Interviewer: What is the target?

Designer: A copper(I)-binding protein from Limibacillus halophilus. The site spans strands rich in methionine and valine, along with neighbouring loops.

Interviewer: Here are the sequences.

Target: MRPMFSFFAAVLLLAATQAMASDLSTNNAWSRVTMGAGHTGAVFLEITNQSQEPRRLVSAETSLAERAEVHSNEMVDGVMKMRRMEEIEIPAGETVTLEPGGLHVMLFGLTQALKEGEHFDVKLMFDDGAEVTATVMVMPIGHMGGAMDGHMGNHSGSSHTTN

Starting binder: DEKFEKILYKVLEIGQSLYDDFIDKELDEDDLEKIKKERKKLLKKFKKKVYKKYKDELSEKEFKEIFKQLRLSFPNPFFFFLDQ

Backbone model:
């Protein structure tokens, strides 16, 4: 009479194991305000690879842009130079941060303004065929991605809010 | 104030329009001295356009504050680069 309950327990454990096998995720995706169609935007986020193999972000797309490219900023002989990247490697078990002054996804030919407080989806595509959708929050002028010491980039000093 | 913030966003749009024309050329350029030169030209063109458009609406202090806030919005000295 015991084998029936053992089978149900085994099936539940297998289902839980499959749910925990999700191995690519994103967090804290944001962009800044843009002022109309036709402009260029940038997307910043964290990408986590929980698998045991390196993964490579190779492209991105969104319905709000004509094209997207993966870029880096690098200091070369005292000049900050932006470069197109064919891929970004996310090492096994690590998180890579796309942030101002570093790696980012550039959006070209925006089909509309990116308005503060709105959000939109960007699909990230990896070398092994995996796809991850990030929900990007549009942030105000001067946002730097939530560094704990980011108060200095705050524009509140120019505001005359009565509330 | 509300007027200042509206002008700030309009100045941002001027910079974005100049940046859109600039970015693809810079991505394809390998001469670092030419990149520096073109960035300086673009910044000068941007400031000239902003001053000409808003000279009757803003004080010199307000112009400085606008360029300060836009510099904090961009990771390099050319405010233009929406975070390359």
């Amino acid at each position: 009479m015991r084998p029936m309950f053992s089978f149900f327990a085994a099936v539940l454990l297998l289902a839980a194991t499959q749910a925990m096998a999700s191995d690519l995720s994103t967090n804290n995706a944001w962009s800044r305000v843009t002022m109309g169609a036709g402009h260029t935007g940038a997307v910043f986020l964290e990408i986590t690879n929980q698998s045991q193999e390196p993964r490579r972000l190779v492209s991105a797309e969104t319905s709000l842009a004509e094209r997207a490219e993966v870029h880096s900023n690098e200091m070369v002989d005292g000049v900050m130079k932006m470069r197109r990247m064919e891929e970004i490697e996310i090492p096994a078990g690590e998180t890579v941060t796309l942030e101002p002054g570093g790696l980012h996804v550039m959006l070209f030919g925006l089909t509309q303004a990116l308005k503060e407080g709105e959000h939109f989806d960007v699909k990230l595509m990896f070398d092994d065929g995996a796809e991850v959708t990030a929900t990007v929050m549009v942030m105000p002028i001067g946002h730097m991605g939530g560094a704990m010491d980011g108060h200095m980039g705050n524009h509140s000093g120019s505001s005359h809010t009565t509330n | 104030d509300e007027k200042f913030e509206k002008i700030l966003y309009k100045v941002l749009e001027i910079g974005q329009s100049l940046y859109d024309d600039f970015i693809d050329k810079e991505l394809d350029e390998d001469d670092l001295e030419k990149i520096k030169k073109e960035r300086k030209k673009l910044l000068k063109k941007f400031k000239k356009k902003v001053y000409k458009k808003y000279k009757d609406e803003l004080s010199e202090k307000e112009f400085k504050e606008i360029f300060k806030q836009l510099r904090l919005s961009f990771p390099n000295p050319f405010f233009f680069f929406l975070d390359q």

How do they meet?

Designer: The binder's first helix lies against the target's Met35, His39, Thr40 and Ile141, while the following loop and second helix meet the target stretch from Val76 to Arg84. Structures and effects here are all computed by comparing predicted interfaces, and none is measured. Each mutant is judged against the parent sequence, the best design so far.

Interviewer: Take the binder with tyrosine in place of Leu70, arginine in place of Leu82 and tyrosine in place of Gln84.

Designer: That mutant ranks far worse, with no reliable placement on the target. None of the original residues, in the third helix and the tail, holds a steady contact, so the contacts don't explain it.

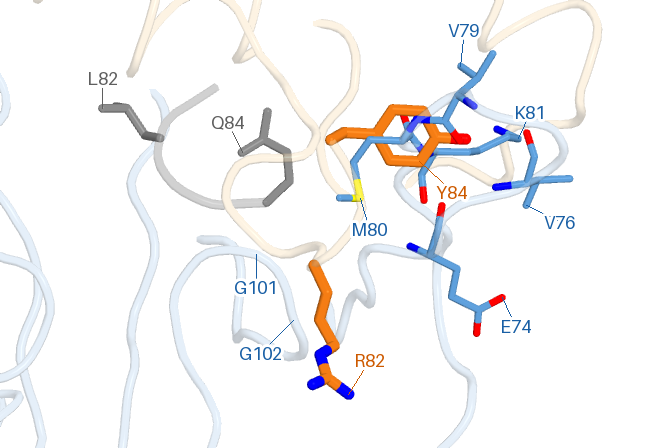
Tyrosine for Gln84 and arginine for Leu82, overlaid on the parent pose near target Met80 and Lys81, with old side chains gray, new ones orange and target residues blue. Dashes in these pictures mark polar contacts in a single prediction; the text counts only contacts that most of the models share.

Interviewer: What about histidine in place of Tyr19, asparagine in place of Glu26 and isoleucine in place of Leu72?

Designer: This is predicted to bind better and becomes the parent sequence. The new residues themselves do little: His19 only grazes target Thr40, where tyrosine packed, Asn26 loses a backbone hydrogen bond to target Lys81, and Ile72 has no steady partner. But the binder shifts. Its Asp24 gives up salt bridges, while its Phe22 packs against target Met82 and its Asp28 bonds to that methionine backbone to backbone. The new seating may explain the gain, though no single edit can take credit.

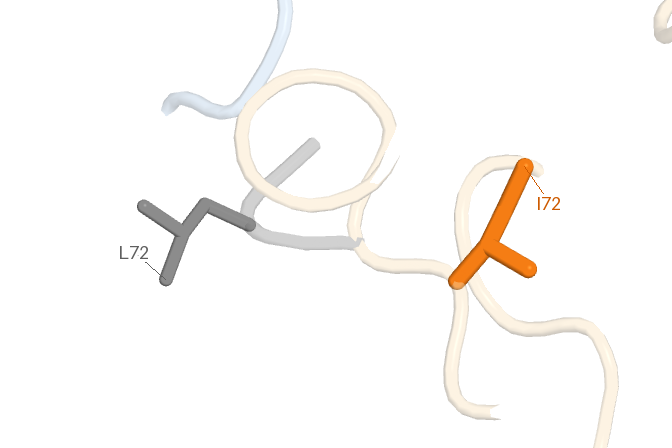
Isoleucine for Leu72, with the old binder overlaid on the new pose and no target residue near enough to draw.

Interviewer: And alanine in place of Gln16, leucine in place of Ile23 and leucine in place of Pro77?

Designer: Together they are expected to hurt badly. In the first helix, Gln16 lies against target Thr34, Met35 and His39 and hydrogen-bonds to the Met35 backbone; alanine keeps none of that. Leu23 retains target Thr40 but loses Met82, and Leu77 merely brushes target Arg32. Losing the glutamine is a plausible cause, though it isn't isolated here.

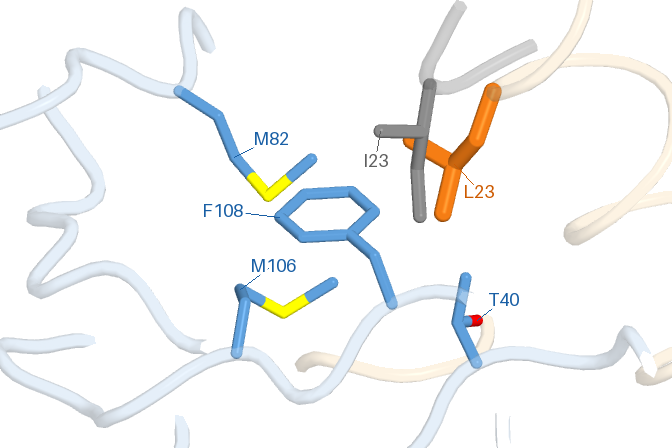
Leucine for Ile23, beside target Thr40, Met82, Met106 and Phe108.

Interviewer: Suppose we put leucine in place of Asp20, glutamine in place of Leu32 and isoleucine in place of Pro77.

Designer: Predicted binding is much weaker, and no dependable pose emerges. Asp20, in the first helix, hydrogen-bonds to target His39 and Thr40, which a leucine side chain cannot do. That may matter, but the edits also remove the second helix's Leu32 from target Val76, Val79 and Lys81, and a proline from the tail.

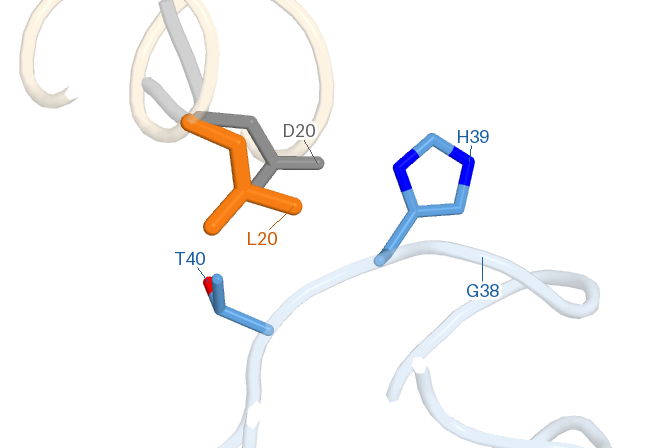
Leucine for Asp20, overlaid on the parent pose beside target Gly38, His39 and Thr40.

Interviewer: How about tyrosine in place of Glu13, glutamine in place of Leu32 and asparagine in place of Arg71?

Designer: The mutant ranks far worse. Tyr13 rests on target Met35 as glutamate did, and position 71 has no steady contact either way. Gln32 keeps only target Val79. The binder moves, and its Leu27 loses target Arg84. The blame can't be divided among these edits.

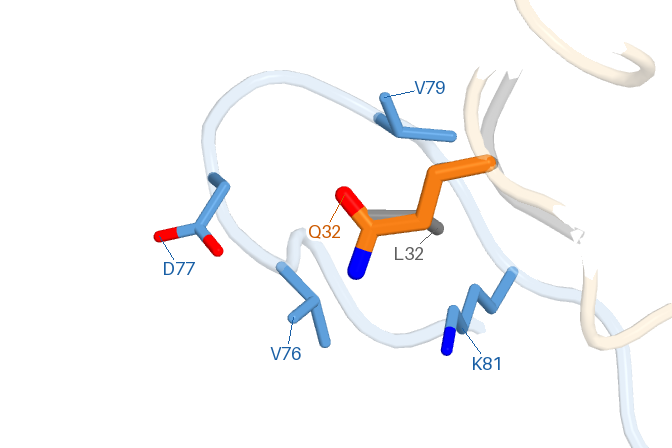
Glutamine for Leu32, near target Val76, Asp77, Val79 and Lys81.

Interviewer: What does aspartate in place of Pro77 do alone?

Designer: It ranks about the same, so the parent sequence stays. This tail proline only skims target Met80, and aspartate only skims target Gly101. In this pose there seems to be little to lose there.

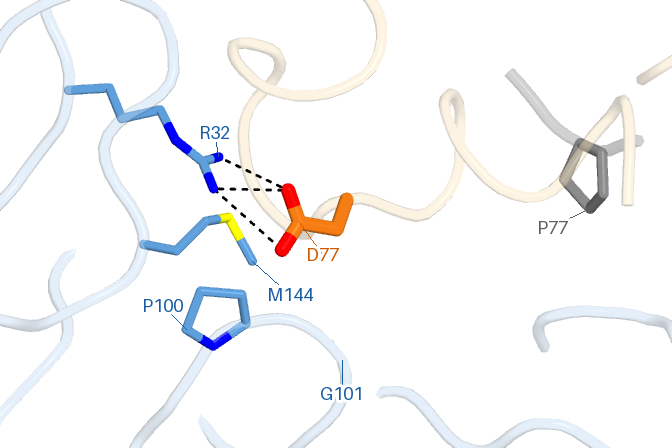
Aspartate for Pro77, with the old binder overlaid on the new pose near target Arg32, Pro100 and Gly101.

Interviewer: And glutamate in place of Gln16?

Designer: That is predicted to bind far more weakly. Glutamate still lies against target Thr34 and Met35, but loses His39 and the hydrogen bond to the Met35 backbone. The binder shifts, and new tail contacts don't compensate. Glutamine's amide can donate a hydrogen bond, whereas a similarly sized carboxylate only accepts. I infer that the site wants a donor, which also fits the mutant carrying alanine.

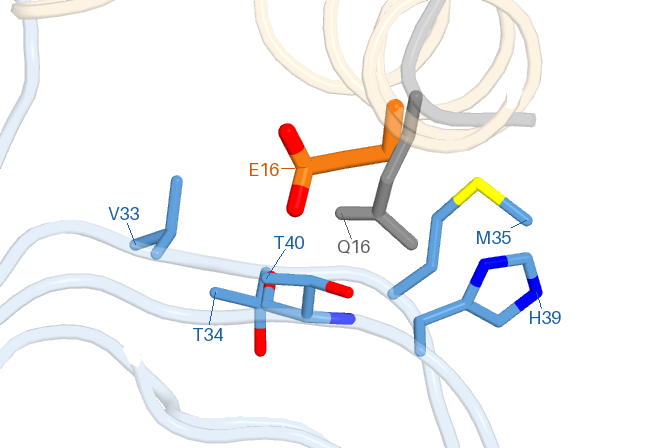
Glutamate for Gln16, among target Thr34, Met35, His39 and Thr40.

Interviewer: Consider methionine in place of Leu12, phenylalanine in place of Leu27 and leucine in place of Phe80.

Designer: It ranks far worse, and its position on the target is uncertain. Leu12, in the first helix, sits on target Met35 and Ile141, and Leu27, in the following loop, nestles among target His71, Met82, Arg83 and Arg84. Phe80 hardly reaches the target. Every replacement is hydrophobic, so shape may be the problem, though I can't say where.

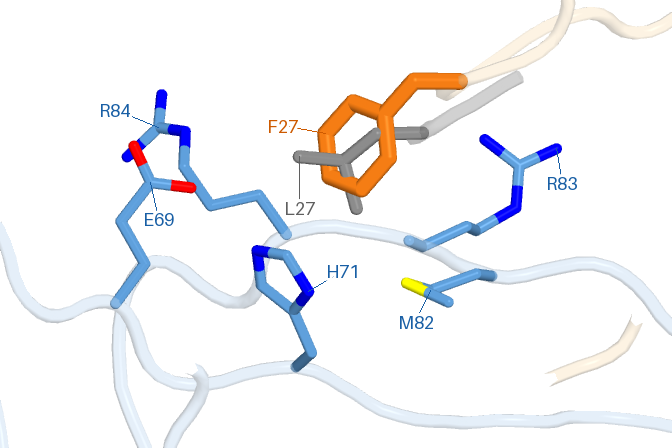
Phenylalanine for Leu27, beside target His71, Met82, Arg83 and Arg84.

Interviewer: What happens with glutamine in place of Arg39?

Designer: Predicted binding is essentially unchanged. Arginine, in the second helix, just brushes target Gly78, while glutamine hydrogen-bonds to the target's Met80 backbone. An added bond needn't be a gain, perhaps because it replaces bonds to water. The edit isn't kept.

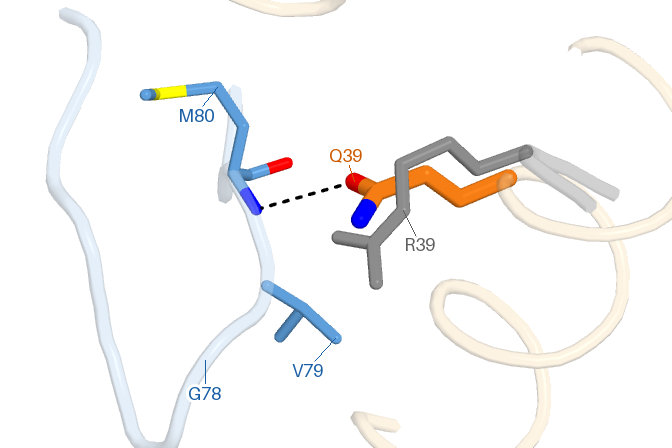
Glutamine for Arg39, near target Gly78, Val79 and Met80.

Interviewer: And glycine in place of Phe79?

Designer: It is expected to neither help nor hurt, and isn't carried forward. The tail phenylalanine packs against target Met80, and glycine has no steady contact, so that packing appears dispensable.

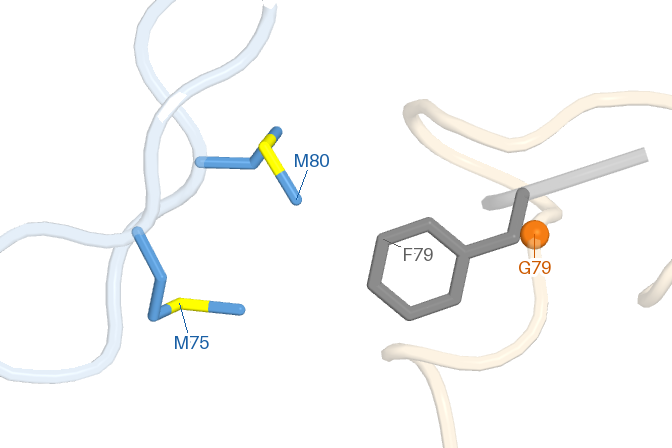
Glycine for Phe79, near target Met75 and Met80.

Interviewer: What about tryptophan in place of Asn26?

Designer: This one ranks worse. At the end of the first helix, the large ring only grazes target Met82, as asparagine does. The pose shifts, and binder Gln16 loses target Thr34 while gaining a bond to the Thr40 backbone. The bulk seems to disturb the seating without finding a pocket.

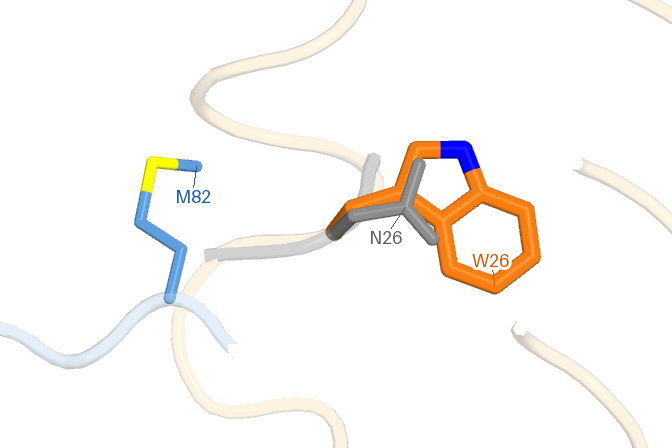
Tryptophan for Asn26, beside target Met82.

Interviewer: Take arginine in place of Ser17, methionine in place of Leu32 and valine in place of Asp83.

Designer: The combination is predicted to bind much worse. Arg17, like serine, scarcely reaches target His39. Met32 adds target Asp77 to leucine's partners, and Val83 finds target His104 and Met106. Yet the binder's Gln16, Asp20 and Leu27 lose packing on target Met35, His39 and Arg84 respectively. Those established contacts may be worth more than the new ones.

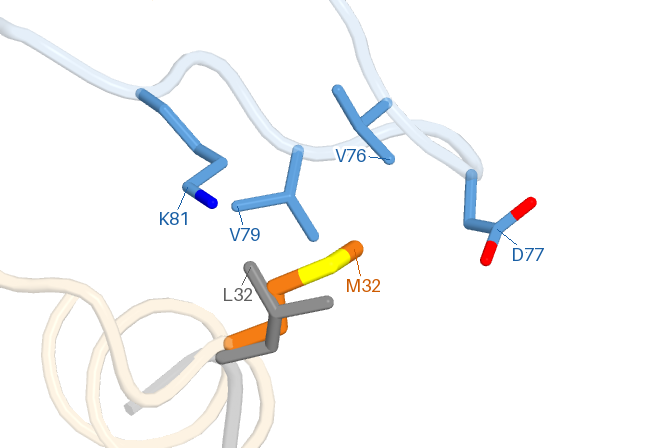
Methionine for Leu32, near target Val76, Asp77, Val79 and Lys81.

Interviewer: And glutamate in place of Leu32 by itself?

Designer: The ranking hardly moves, and leucine stays. Glutamate loses target Val76 but still lies against Val79 and Lys81, forming a salt bridge with the lysine. It also approaches the like charge of target Asp77, so gains and costs may cancel. Leucine evidently isn't essential, which cautions against blaming this position for the earlier combined edits.

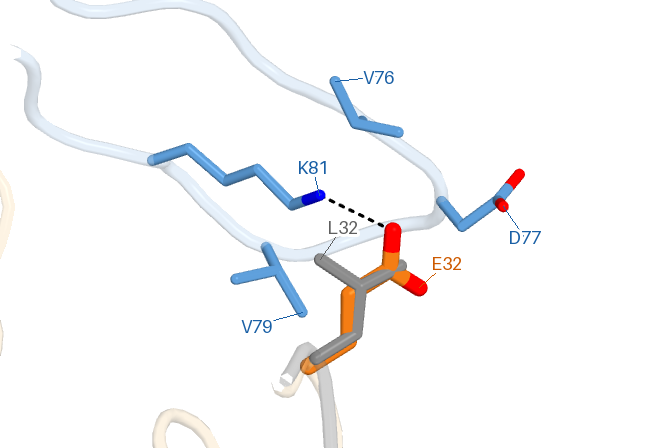
Glutamate for Leu32, near target Val76, Asp77, Val79 and Lys81.

Interviewer: How about tyrosine in place of Leu27, methionine in place of Phe79 and arginine in place of Leu82?

Designer: Those edits are expected to hurt greatly. Tyr27 hydrogen-bonds to target Glu69 and keeps His71 and Arg84, but loses Met82 and Arg83. Met79 leaves target Met80, Arg82 brushes target Met75, and the binder shifts. Both mutants with a ring at 27 fare poorly, suggesting leucine fits better, but so do both with arginine at 82, and neither edit appears alone.

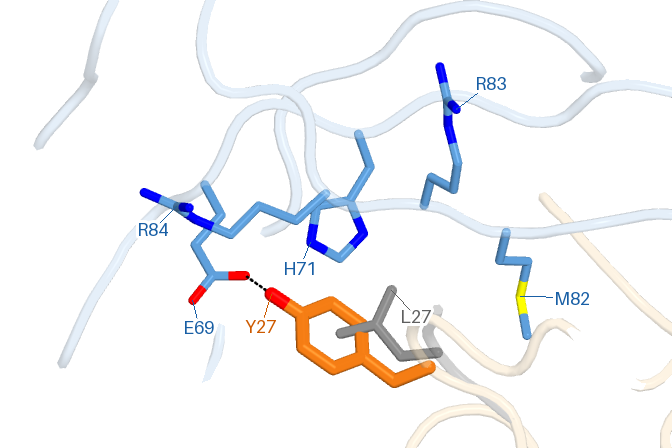
Tyrosine for Leu27, beside target Glu69, His71, Met82 and Arg84.

Interviewer: What does aspartate in place of Phe80 do?

Designer: It is predicted to bind more weakly. Phenylalanine, in the tail, only grazes target Arg32, and aspartate makes no steady contact. Despite some gains elsewhere, the binder's Leu8 loses target Ile141, and its Gln16 and Leu27 lose packing too. The effect looks indirect, and the local contacts don't explain it.

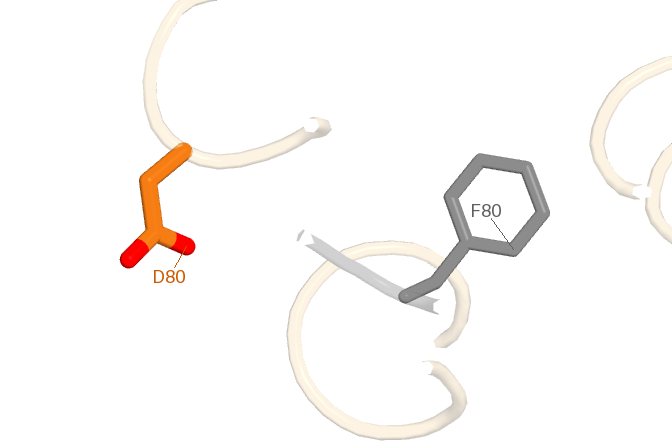
Aspartate for Phe80, with the old binder overlaid on the new pose and no target residue near enough to draw.

Interviewer: And histidine in place of Phe80?

Designer: That mutant is predicted to bind more tightly and becomes the parent sequence. Histidine packs against target Met80, and the pose adjusts: binder Phe74 settles on target Arg32 and Ile141, and the backbone of binder Ser73 hydrogen-bonds to that arginine. A smaller, polar ring may seat the tail in a way that phenylalanine and aspartate don't.

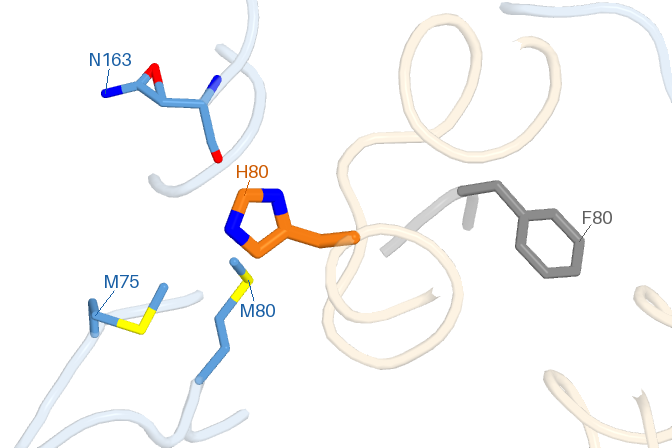
Histidine for Phe80, with the old binder overlaid on the new pose near target Met75, Met80 and Asn163.

Interviewer: What about glutamate in place of Ile35?

Designer: It ranks far worse. Isoleucine, in the second helix, rests on target Val79. Glutamate moves to target Met80, packing there and bonding to its backbone. The binder shifts, its Leu8 leaves target Ile141, and its Gln16 loses the bond to the target's Met35 backbone. Hydrophobic contact with the valine probably helps hold the whole binder in register.

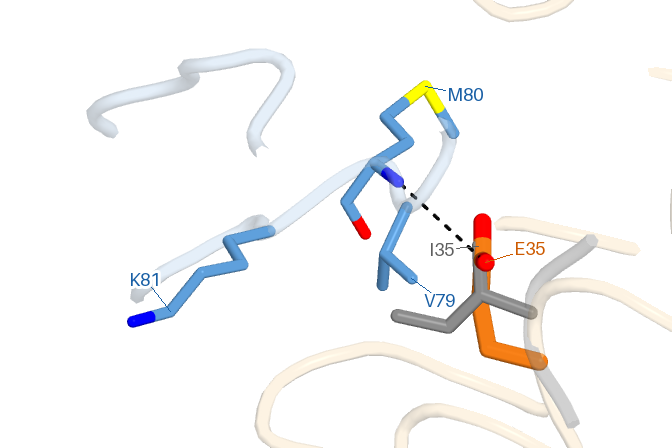
Glutamate for Ile35, near target Val79, Met80 and Lys81.

Interviewer: Which design comes out best overall?

Designer: The one with histidine in place of Tyr19, asparagine in place of Glu26, isoleucine in place of Leu72 and histidine in place of Phe80. It ranks far better than the start and has a confidently predicted interface.

Final binder: DEKFEKILYKVLEIGQSLHDDFIDKNLDEDDLEKIKKERKKLLKKFKKKVYKKYKDELSEKEFKEIFKQLRISFPNPFFHFLDQ

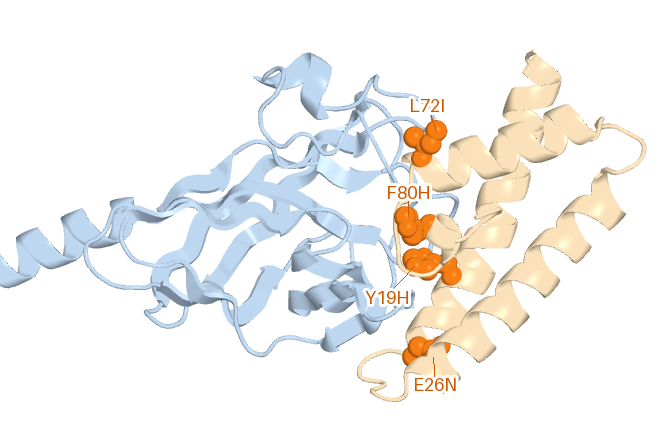
The final complex, with the target pale blue, the binder pale orange and side chains that differ from the start as orange spheres.

Interviewer: So what does this target want from a binder?

Designer: Single edits give the clearest evidence. The predictions favor glutamine at binder position 16, bonding to the target's Met35 backbone, a hydrophobic isoleucine at 35 against target Val79, and histidine at 80 against target Met80.

Less directly, they favor keeping the binder's Leu8, Tyr9 and Leu12 on the greasy patch around target Met35 and Ile141, its Asp20 as a hydrogen-bond partner for target His39 and Thr40, and its Leu27 beside target His71 and Met82. In the final pose, binder Asp28 and Asp30 pair with the target's positive Lys81 and Arg83 patch, while the tail lies over target Arg32, Met75 and Met80.

Binder positions 32, 39, 77 and 79 each tolerated a substitution in the earlier pose. The predictions argue against acidic side chains at 16, 35 and 80, tryptophan at 26, and new contacts that come at the cost of the first helix's seating.